# Editing a nanobody against a fibronectin type-III domain-containing protein

Our target was a fibronectin type-III domain-containing protein.

Target sequence: MCLLRPLLLPPGPPGAPGGVVVRDIGDTSVQLSWSRGFDNHSPIAKYTLQARTLPSGKPVNPANIEGNAETAQVLGLTPWTDYEFRVLASNILGTGEPSGPSSKIQTKEAGQSPGGAVVSGTDTSSP

Starting nanobody, numbered sequentially along the chain: EVQLVESGGGVVQPGGSLRLSCVASRIIIRFNTMAWYRQTPGNQRDWLATINSNGKTGYADSVKGRFTVSRDNAKNTVYLQMNSLRPEDTALYYCRDPGYDYWGQGTLVTVSS

Co-folded model of the target and the binder:
Amino acid sequence: MCLLRPLLLPPGPPGAPGGVVVRDIGDTSVQLSWSRGFDNHSPIAKYTLQARTLPSGKPVNPANIEGNAETAQVLGLTPWTDYEFRVLASNILGTGEPSGPSSKIQTKEAGQSPGGAVVSGTDTSSP
Amino acid sequence: EVQLVESGGGVVQPGGSLRLSCVASRIIIRFNTMAWYRQTPGNQRDWLATINSNGKTGYADSVKGRFTVSRDNAKNTVYLQMNSLRPEDTALYYCRDPGYDYWGQGTLVTVSS
């Protein structure tokens, strides 16, 4: 009778984050959300957000975000420009593979708020 | 290395016109989004216009109807036609390739009587 031994995997860089979604598209900003990937036995220390213009552009890293976050605002985008986004997770062992790209989005012309005019208001709950 | 070189700036009376050019070298911009910005003393670079690789254009409200961005891919050049110029258009004008984060050195436009 053979005993099955559990496989002990050493720690390594995190798995890719998933589900990158772009919301609140403004003229120079968007809101990203993603799902945490597998941390690979070492806590995720940060996320790196990458933006790339389409159809041609190099990925740039407009923000690094704390490892306990699953949303962030990307700033510094060019108005009226097509973008895709990716998220990478890092732990003390290194940076993992990037997420899949978000859907293509186009930033607004300047003077248009994300998703419409921004008014702080607030407690509109509906069933 | 890669350069974006603006030209065509100068002094013009209110109501006048200028055409700015941005010539790219050591990069082919045919598939790139290109943009124009301006900067006044007071430090912020303001976005003015963007032209996508397919020729579609967008404009800041402050210049819409007065400025026209265009491109000539055969000459690797982007233009900004500026009409009905006002004293508040006085600024240093920059060309940018936001996909690769290249900026030109700027060309000065002065609108004064």

Every structure and binding effect that follows was computed, not measured.

## Trial 1: Position 31

We began with p.Phe31Asp in CDR1, which was predicted to boost binding. The phenylalanine had only grazed target Pro55 and Ser56, and aspartate did the same, so the contacts do not explain the gain. Perhaps a polar residue suited this lightly engaged position better than a greasy ring. The edit entered the baseline, our best design so far.

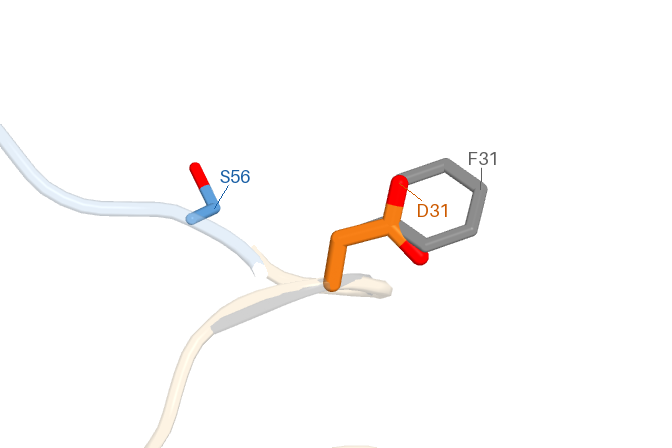
The p.Phe31Asp edit near target Ser56, with the old side chain gray, the new one orange and target residues blue. Throughout, dashed lines are the polar contacts of just the one model drawn; the discussion ignores those that don't recur across predictions.

## Trial 2: Positions 58, 100 and 101

Next came p.Gly58Arg in CDR2 with p.Tyr100Lys and p.Asp101Asn in CDR3, and predicted binding was far weaker. No reliable pose emerged. Binder Gly58 and Asp101 had been marginal contacts, whereas Tyr100 had hydrogen-bonded to target Ser56 and rested against Gly57 and Lys58. Replacing that ring with a positive charge beside a target lysine may have hurt, but we could not separate the edits. We kept the baseline.

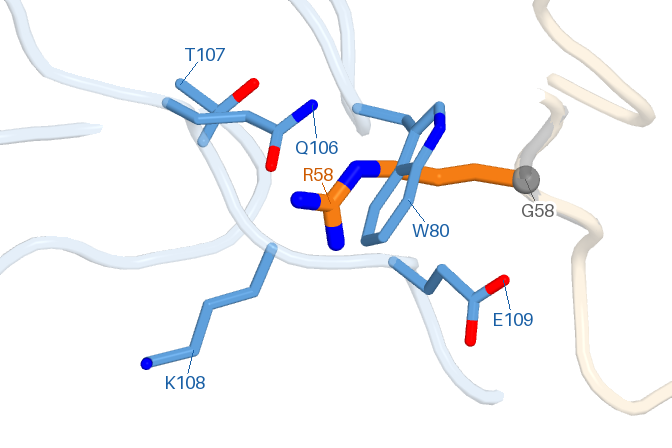
The p.Gly58Arg edit, overlaid on the earlier pose near target Trp80, Gln106 and Glu109.

## Trial 3: Position 98

The CDR3 edit p.Pro98Ala underperformed in silico. Like proline, alanine lay against target Thr78, and its backbone added a hydrogen bond to Tyr83. But the pose moved. Binder Asp31 engaged target Ser56 and Gly57, while the nanobody lost its hydrogen bonds from Asn32 to target Ser56 and from Thr57 to target Trp80, along with its contact at Pro55. Proline's rigid ring may have held the loop in a more useful shape, and it stayed.

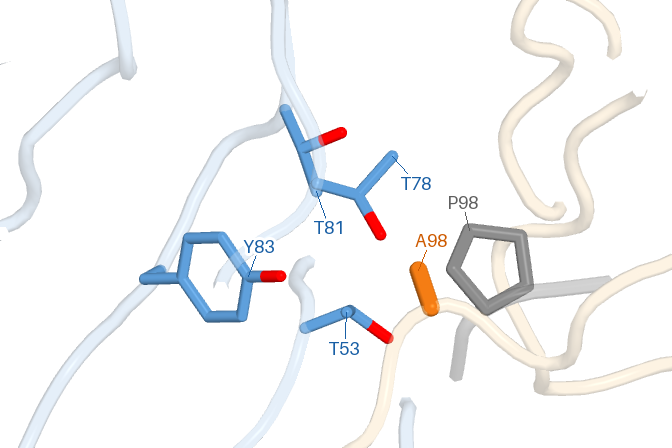
The p.Pro98Ala edit with target Thr53, Thr78, Thr81 and Tyr83.

## Trial 4: Positions 53, 99 and 101

Combining p.Ser53Tyr in CDR2 with p.Gly99Pro and p.Asp101Arg gave what was expected to be a much weaker binder. Its placement on the target was uncertain. In the baseline, Ser53 had touched target Pro55, and Gly99 had shared a backbone hydrogen bond with target Lys58. Proline lacks an amide hydrogen and restricts the backbone, making it a plausible suspect, though not a proven one. All three edits were dropped.

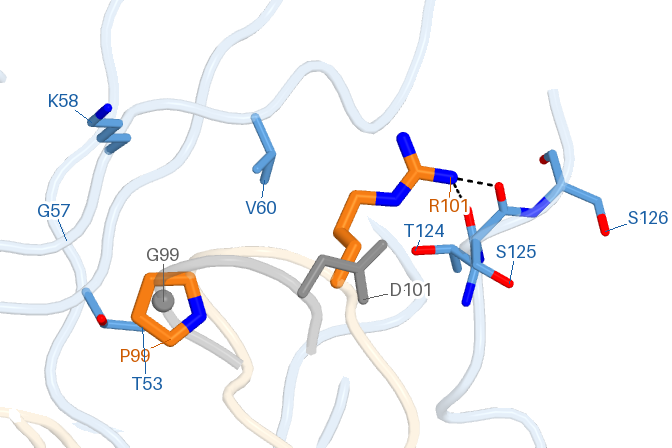
The p.Gly99Pro and p.Asp101Arg edits with target Gly57, Lys58 and Ser125.

## Trial 5: Position 52

With p.Asn52Lys in CDR2, predicted binding was essentially unchanged. Asparagine had made no consistent contact, whereas the longer lysine formed a salt bridge with target Asp82 and a hydrogen bond to Gln106. Meanwhile, binder Ser53 lost touch with target Pro55. That loss, or the cost of stripping water from charged groups, may have offset the new bonds. The baseline stood.

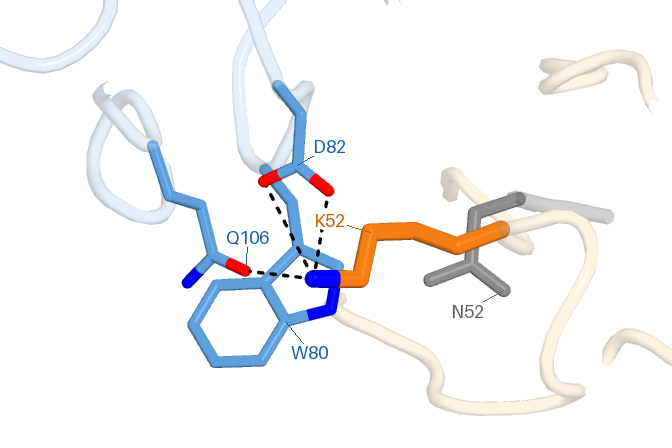
The p.Asn52Lys edit with target Trp80, Asp82 and Gln106.

## Trial 6: Position 99

On its own, p.Gly99Asp was computed to be strongly unfavorable. The model could no longer place the nanobody with confidence. Glycine had bonded backbone to backbone with target Lys58, and such a close approach may leave little room for a side chain, even one whose charge complements lysine. We retained glycine.

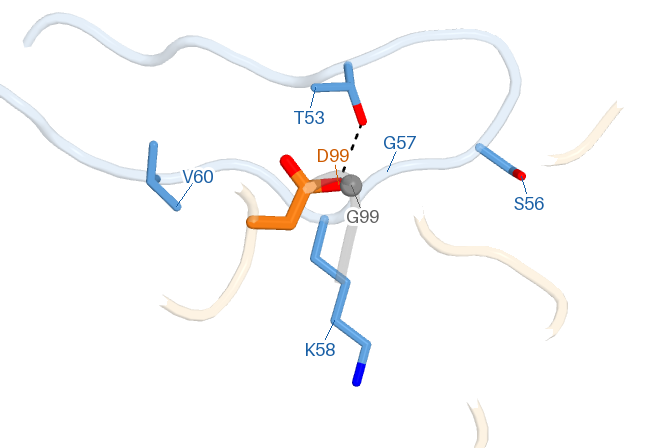
The p.Gly99Asp edit with target Thr53, Gly57, Lys58 and Val60.

## Trial 7: Positions 50, 57 and 100

A variant carrying p.Thr50Ile and p.Thr57Trp in CDR2, plus p.Tyr100His, underperformed badly in silico. It yielded no dependable pose, and each edit had altered a hydrogen-bonding residue. Binder Thr50 had bonded to the backbone of target Pro79, Thr57 through its own backbone to target Trp80, and Tyr100 to target Ser56. Any of these changes could have mattered, and none was kept.

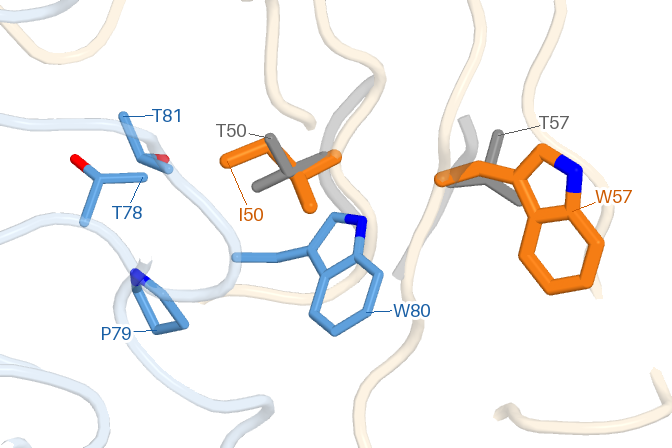
The p.Thr57Trp and p.Thr50Ile edits, overlaid on the earlier pose near target Pro79 and Trp80.

## Trial 8: Positions 58, 59 and 99

Together, p.Gly58Asn, p.Tyr59Thr and p.Gly99Asp were predicted to diminish binding sharply. The complex was poorly defined, so we could not tell whether the backbone hydrogen bond from binder position 59 to target Glu109 survived. Since Asp99 alone had been similarly damaging, we learned little about the two CDR2 edits. The baseline remained.

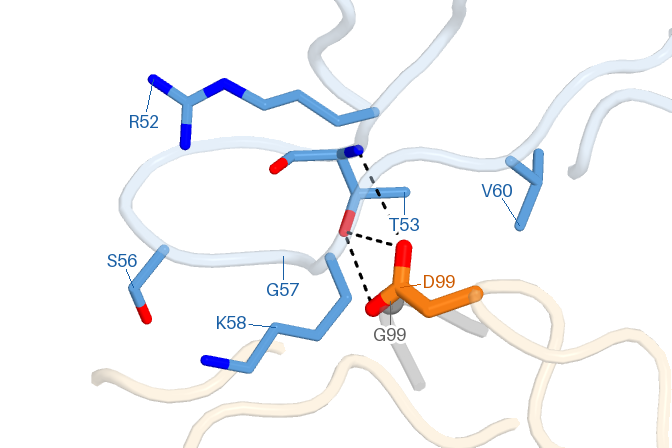
The p.Gly99Asp edit with target Arg52, Thr53, Gly57 and Lys58.

## Trial 9: Position 50

Now consider p.Thr50Ile by itself: predicted binding was much weaker, with no trustworthy pose. Threonine had done two jobs, leaning against target Trp80 and hydrogen-bonding to the backbone of Pro79. Isoleucine is similarly branched, but larger and without a hydroxyl, so it probably forfeited the bond and may have crowded the site. This edit could have accounted for trial 7 unaided. Threonine stayed.

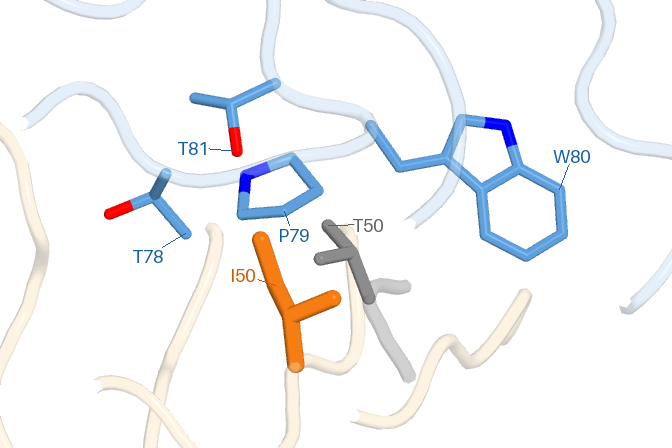
The p.Thr50Ile edit with target Thr78, Pro79, Trp80 and Thr81.

## Trial 10: Positions 35, 58 and 101

The set of p.Ala35Ser in CDR1, p.Gly58Glu and p.Asp101Ser was computed to be highly unfavorable. No convincing complex formed, although the original residues had only brushed the target: Ala35 at Thr78, Gly58 at Trp80 and Glu109, and Asp101 at Ser125. Such faint contacts do not explain the loss. Repulsion between the new glutamate and target Glu109 was one untested possibility. We discarded the set.

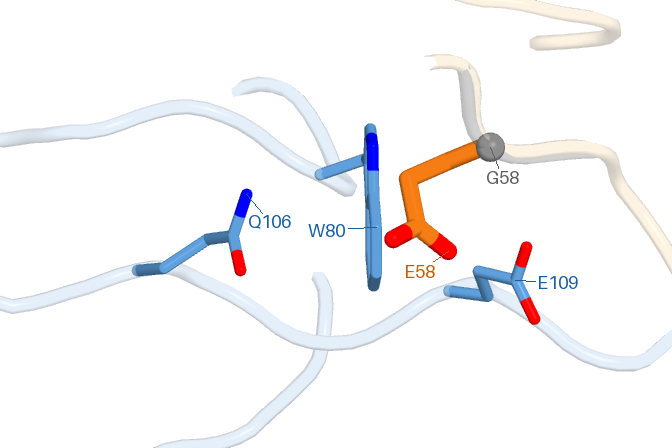
The p.Gly58Glu edit, overlaid on the earlier pose near target Trp80, Gln106 and Glu109.

## Trial 11: Positions 32, 96 and 99

With p.Asn32Glu in CDR1 and p.Arg96Leu and p.Gly99Phe in CDR3, the nanobody was expected to be a far weaker binder. Its pose was unresolved. Binder Asn32 had hydrogen-bonded to target Ser56, and Arg96 to target Thr78 and Ser125. Leucine's side chain cannot make such bonds, and phenylalanine put a large ring where glycine had met the target backbone. Their separate effects were unknown, and the baseline held.

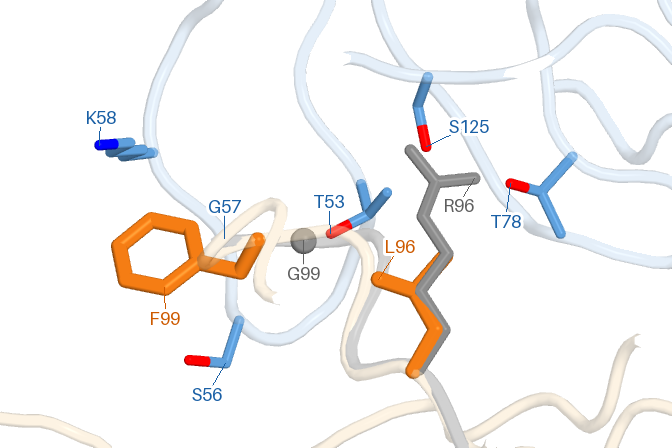
The p.Gly99Phe and p.Arg96Leu edits, overlaid on the earlier pose near target Lys58, Thr78 and Ser125.

## Trial 12: Position 99

The single edit p.Gly99Leu was predicted to diminish binding. Leucine nestled among target Ala51, Arg52, Thr53, Val60 and Tyr83, but the backbone bond to Lys58 disappeared. As the nanobody shifted, its Asp31 engaged target Ser56 and Gly57, while its Asn32, Trp47 and Ser53 lost their contacts with target Ser56, Glu109 and Pro55, respectively. The extra packing apparently did not repay the displacement, so we kept glycine.

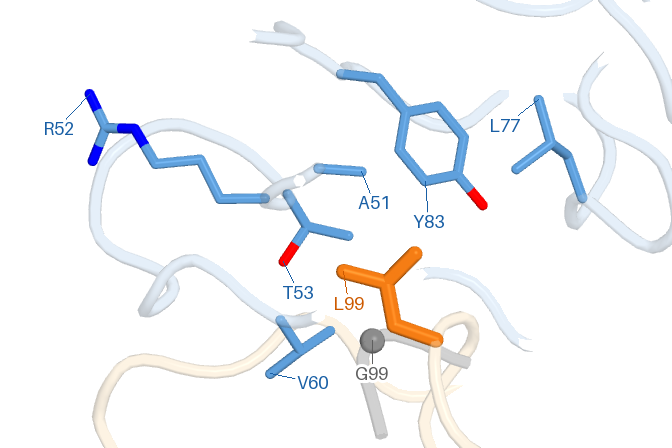
The p.Gly99Leu edit, with the old binder overlaid on the new pose near target Thr53, Val60 and Tyr83.

## Trial 13: Position 99

For p.Gly99His, predicted binding was far weaker. No credible pose replaced the one in which glycine had bonded to target Lys58. Acidic, aliphatic and aromatic replacements had now each fallen short alone, suggesting that this spot needed glycine's small size or backbone freedom. The baseline was unchanged.

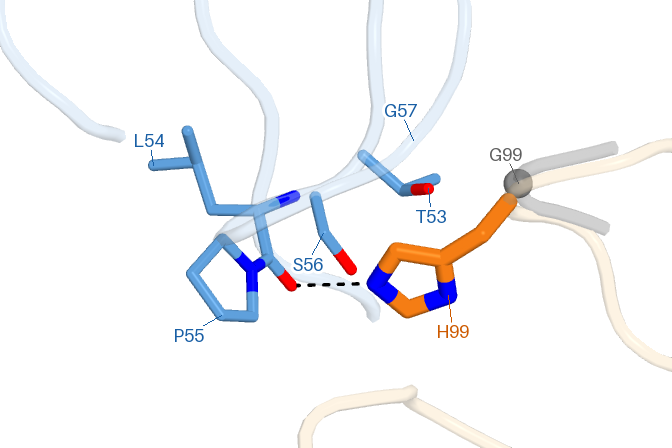
The p.Gly99His edit with target Thr53, Pro55, Ser56 and Gly57.

## Trial 14: Position 57

The CDR2 edit p.Thr57Ser outperformed the baseline in silico. Threonine's backbone had hydrogen-bonded to target Trp80, whereas serine barely reached that residue. However, the pose adjusted, bringing binder Asn52 and Lys56 against the same tryptophan. Removing a methyl group may have let the loop settle more broadly around it. We carried Ser57 forward.

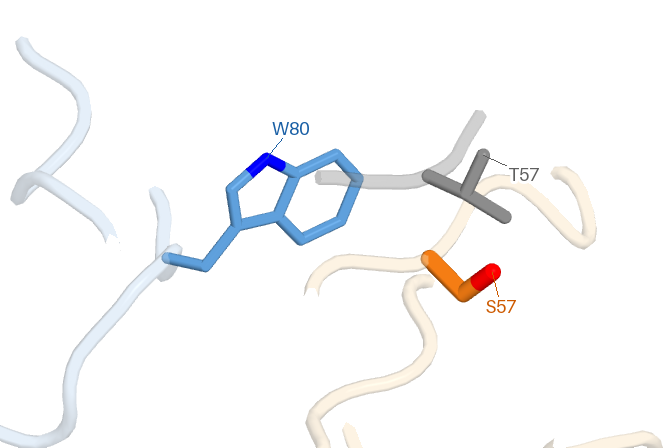
The p.Thr57Ser edit beside target Trp80.

## Trial 15: Position 33

In CDR1, p.Thr33Pro performed about as well as the baseline in silico. Proline kept threonine's contact with target Thr81 and added Thr53. The pose shifted, giving binder Asp31 a backbone hydrogen bond with target Ser56, but Asn32 lost its bond to that serine, and binder Asn52 and Lys56 left target Trp80. Gains and losses seemed to cancel, and we did not adopt the edit.

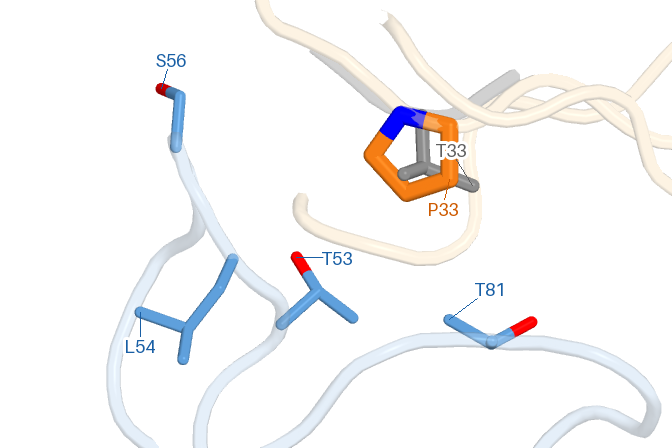
The p.Thr33Pro edit with target Thr53, Ser56 and Thr81.

## Trial 16: Positions 32, 33 and 52

The combination of p.Asn32His, p.Thr33Pro and p.Asn52Lys was predicted to boost binding. Histidine only skimmed target Ser56, giving up asparagine's hydrogen bond, while binder Asp31 gained a backbone bond there. Pro33 touched target Thr53 and Thr81. Position 52 traded contact with target Trp80 for a salt bridge to Asp82 and a hydrogen bond to Gln106. In the shifted pose, binder Lys56 left Trp80, but position 57 recovered its backbone bond to it.

Pro33 and Lys52 had each been neutral alone, the latter on an earlier baseline, and His32 was never tested separately. Credit therefore belonged to the set, which became the baseline.

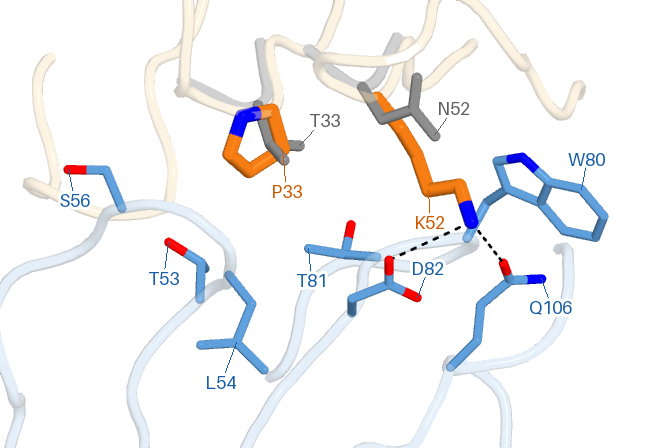
The p.Thr33Pro and p.Asn52Lys edits with target Thr53, Thr81, Asp82 and Gln106.

## What this target wants from a binder

The best design carried p.Phe31Asp, p.Asn32His, p.Thr33Pro, p.Asn52Lys and p.Thr57Ser. Its interface was confidently modelled, and it was expected to be a much stronger binder than the starting nanobody.

Final sequence: EVQLVESGGGVVQPGGSLRLSCVASRIIIRDHPMAWYRQTPGNQRDWLATIKSNGKSGYADSVKGRFTVSRDNAKNTVYLQMNSLRPEDTALYYCRDPGYDYWGQGTLVTVSS

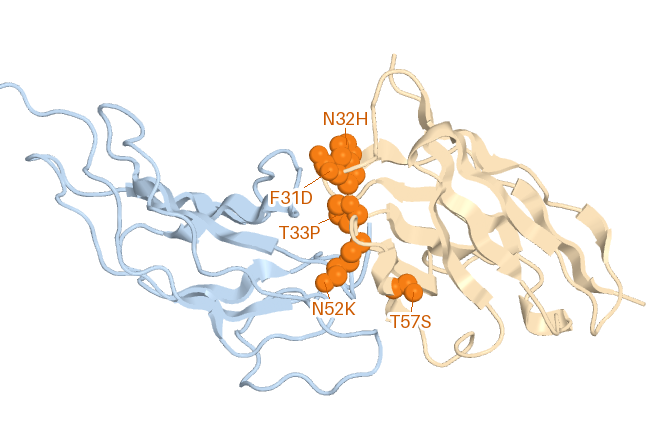
The final complex, with the target pale blue, the binder pale orange and side chains that differ from the start as orange spheres.

So what should we take away? The predictions favored close contact with target loops, often through backbone hydrogen bonds. Along the target's Pro55 to Lys58 stretch, they favored glycine at binder position 99 and aspartate over phenylalanine at 31, supported by binder Ser53 and the aromatic Tyr100.

Around target Thr78 to Asp82, they favored a small hydroxyl-bearing threonine at binder position 50, serine at 57 and rigid proline at 98. The compact Pro33 and positively charged Lys52 helped only in combination, with His32 present. Binder Arg96 bonded to target Thr78, while Trp47, the Tyr59 backbone and positively charged Lys64 met target Glu109, though none of these four was probed alone.

The predictions argued against adding a side chain at binder position 99, replacing Thr50 with hydrophobic isoleucine, or loosening Pro98 to alanine. Positions 58, 100 and 101 fared poorly only within combinations, so their tolerance remained uncertain. Above all, the predictions favored preserving the Gly99 and Thr50 anchors over adding contacts at their expense.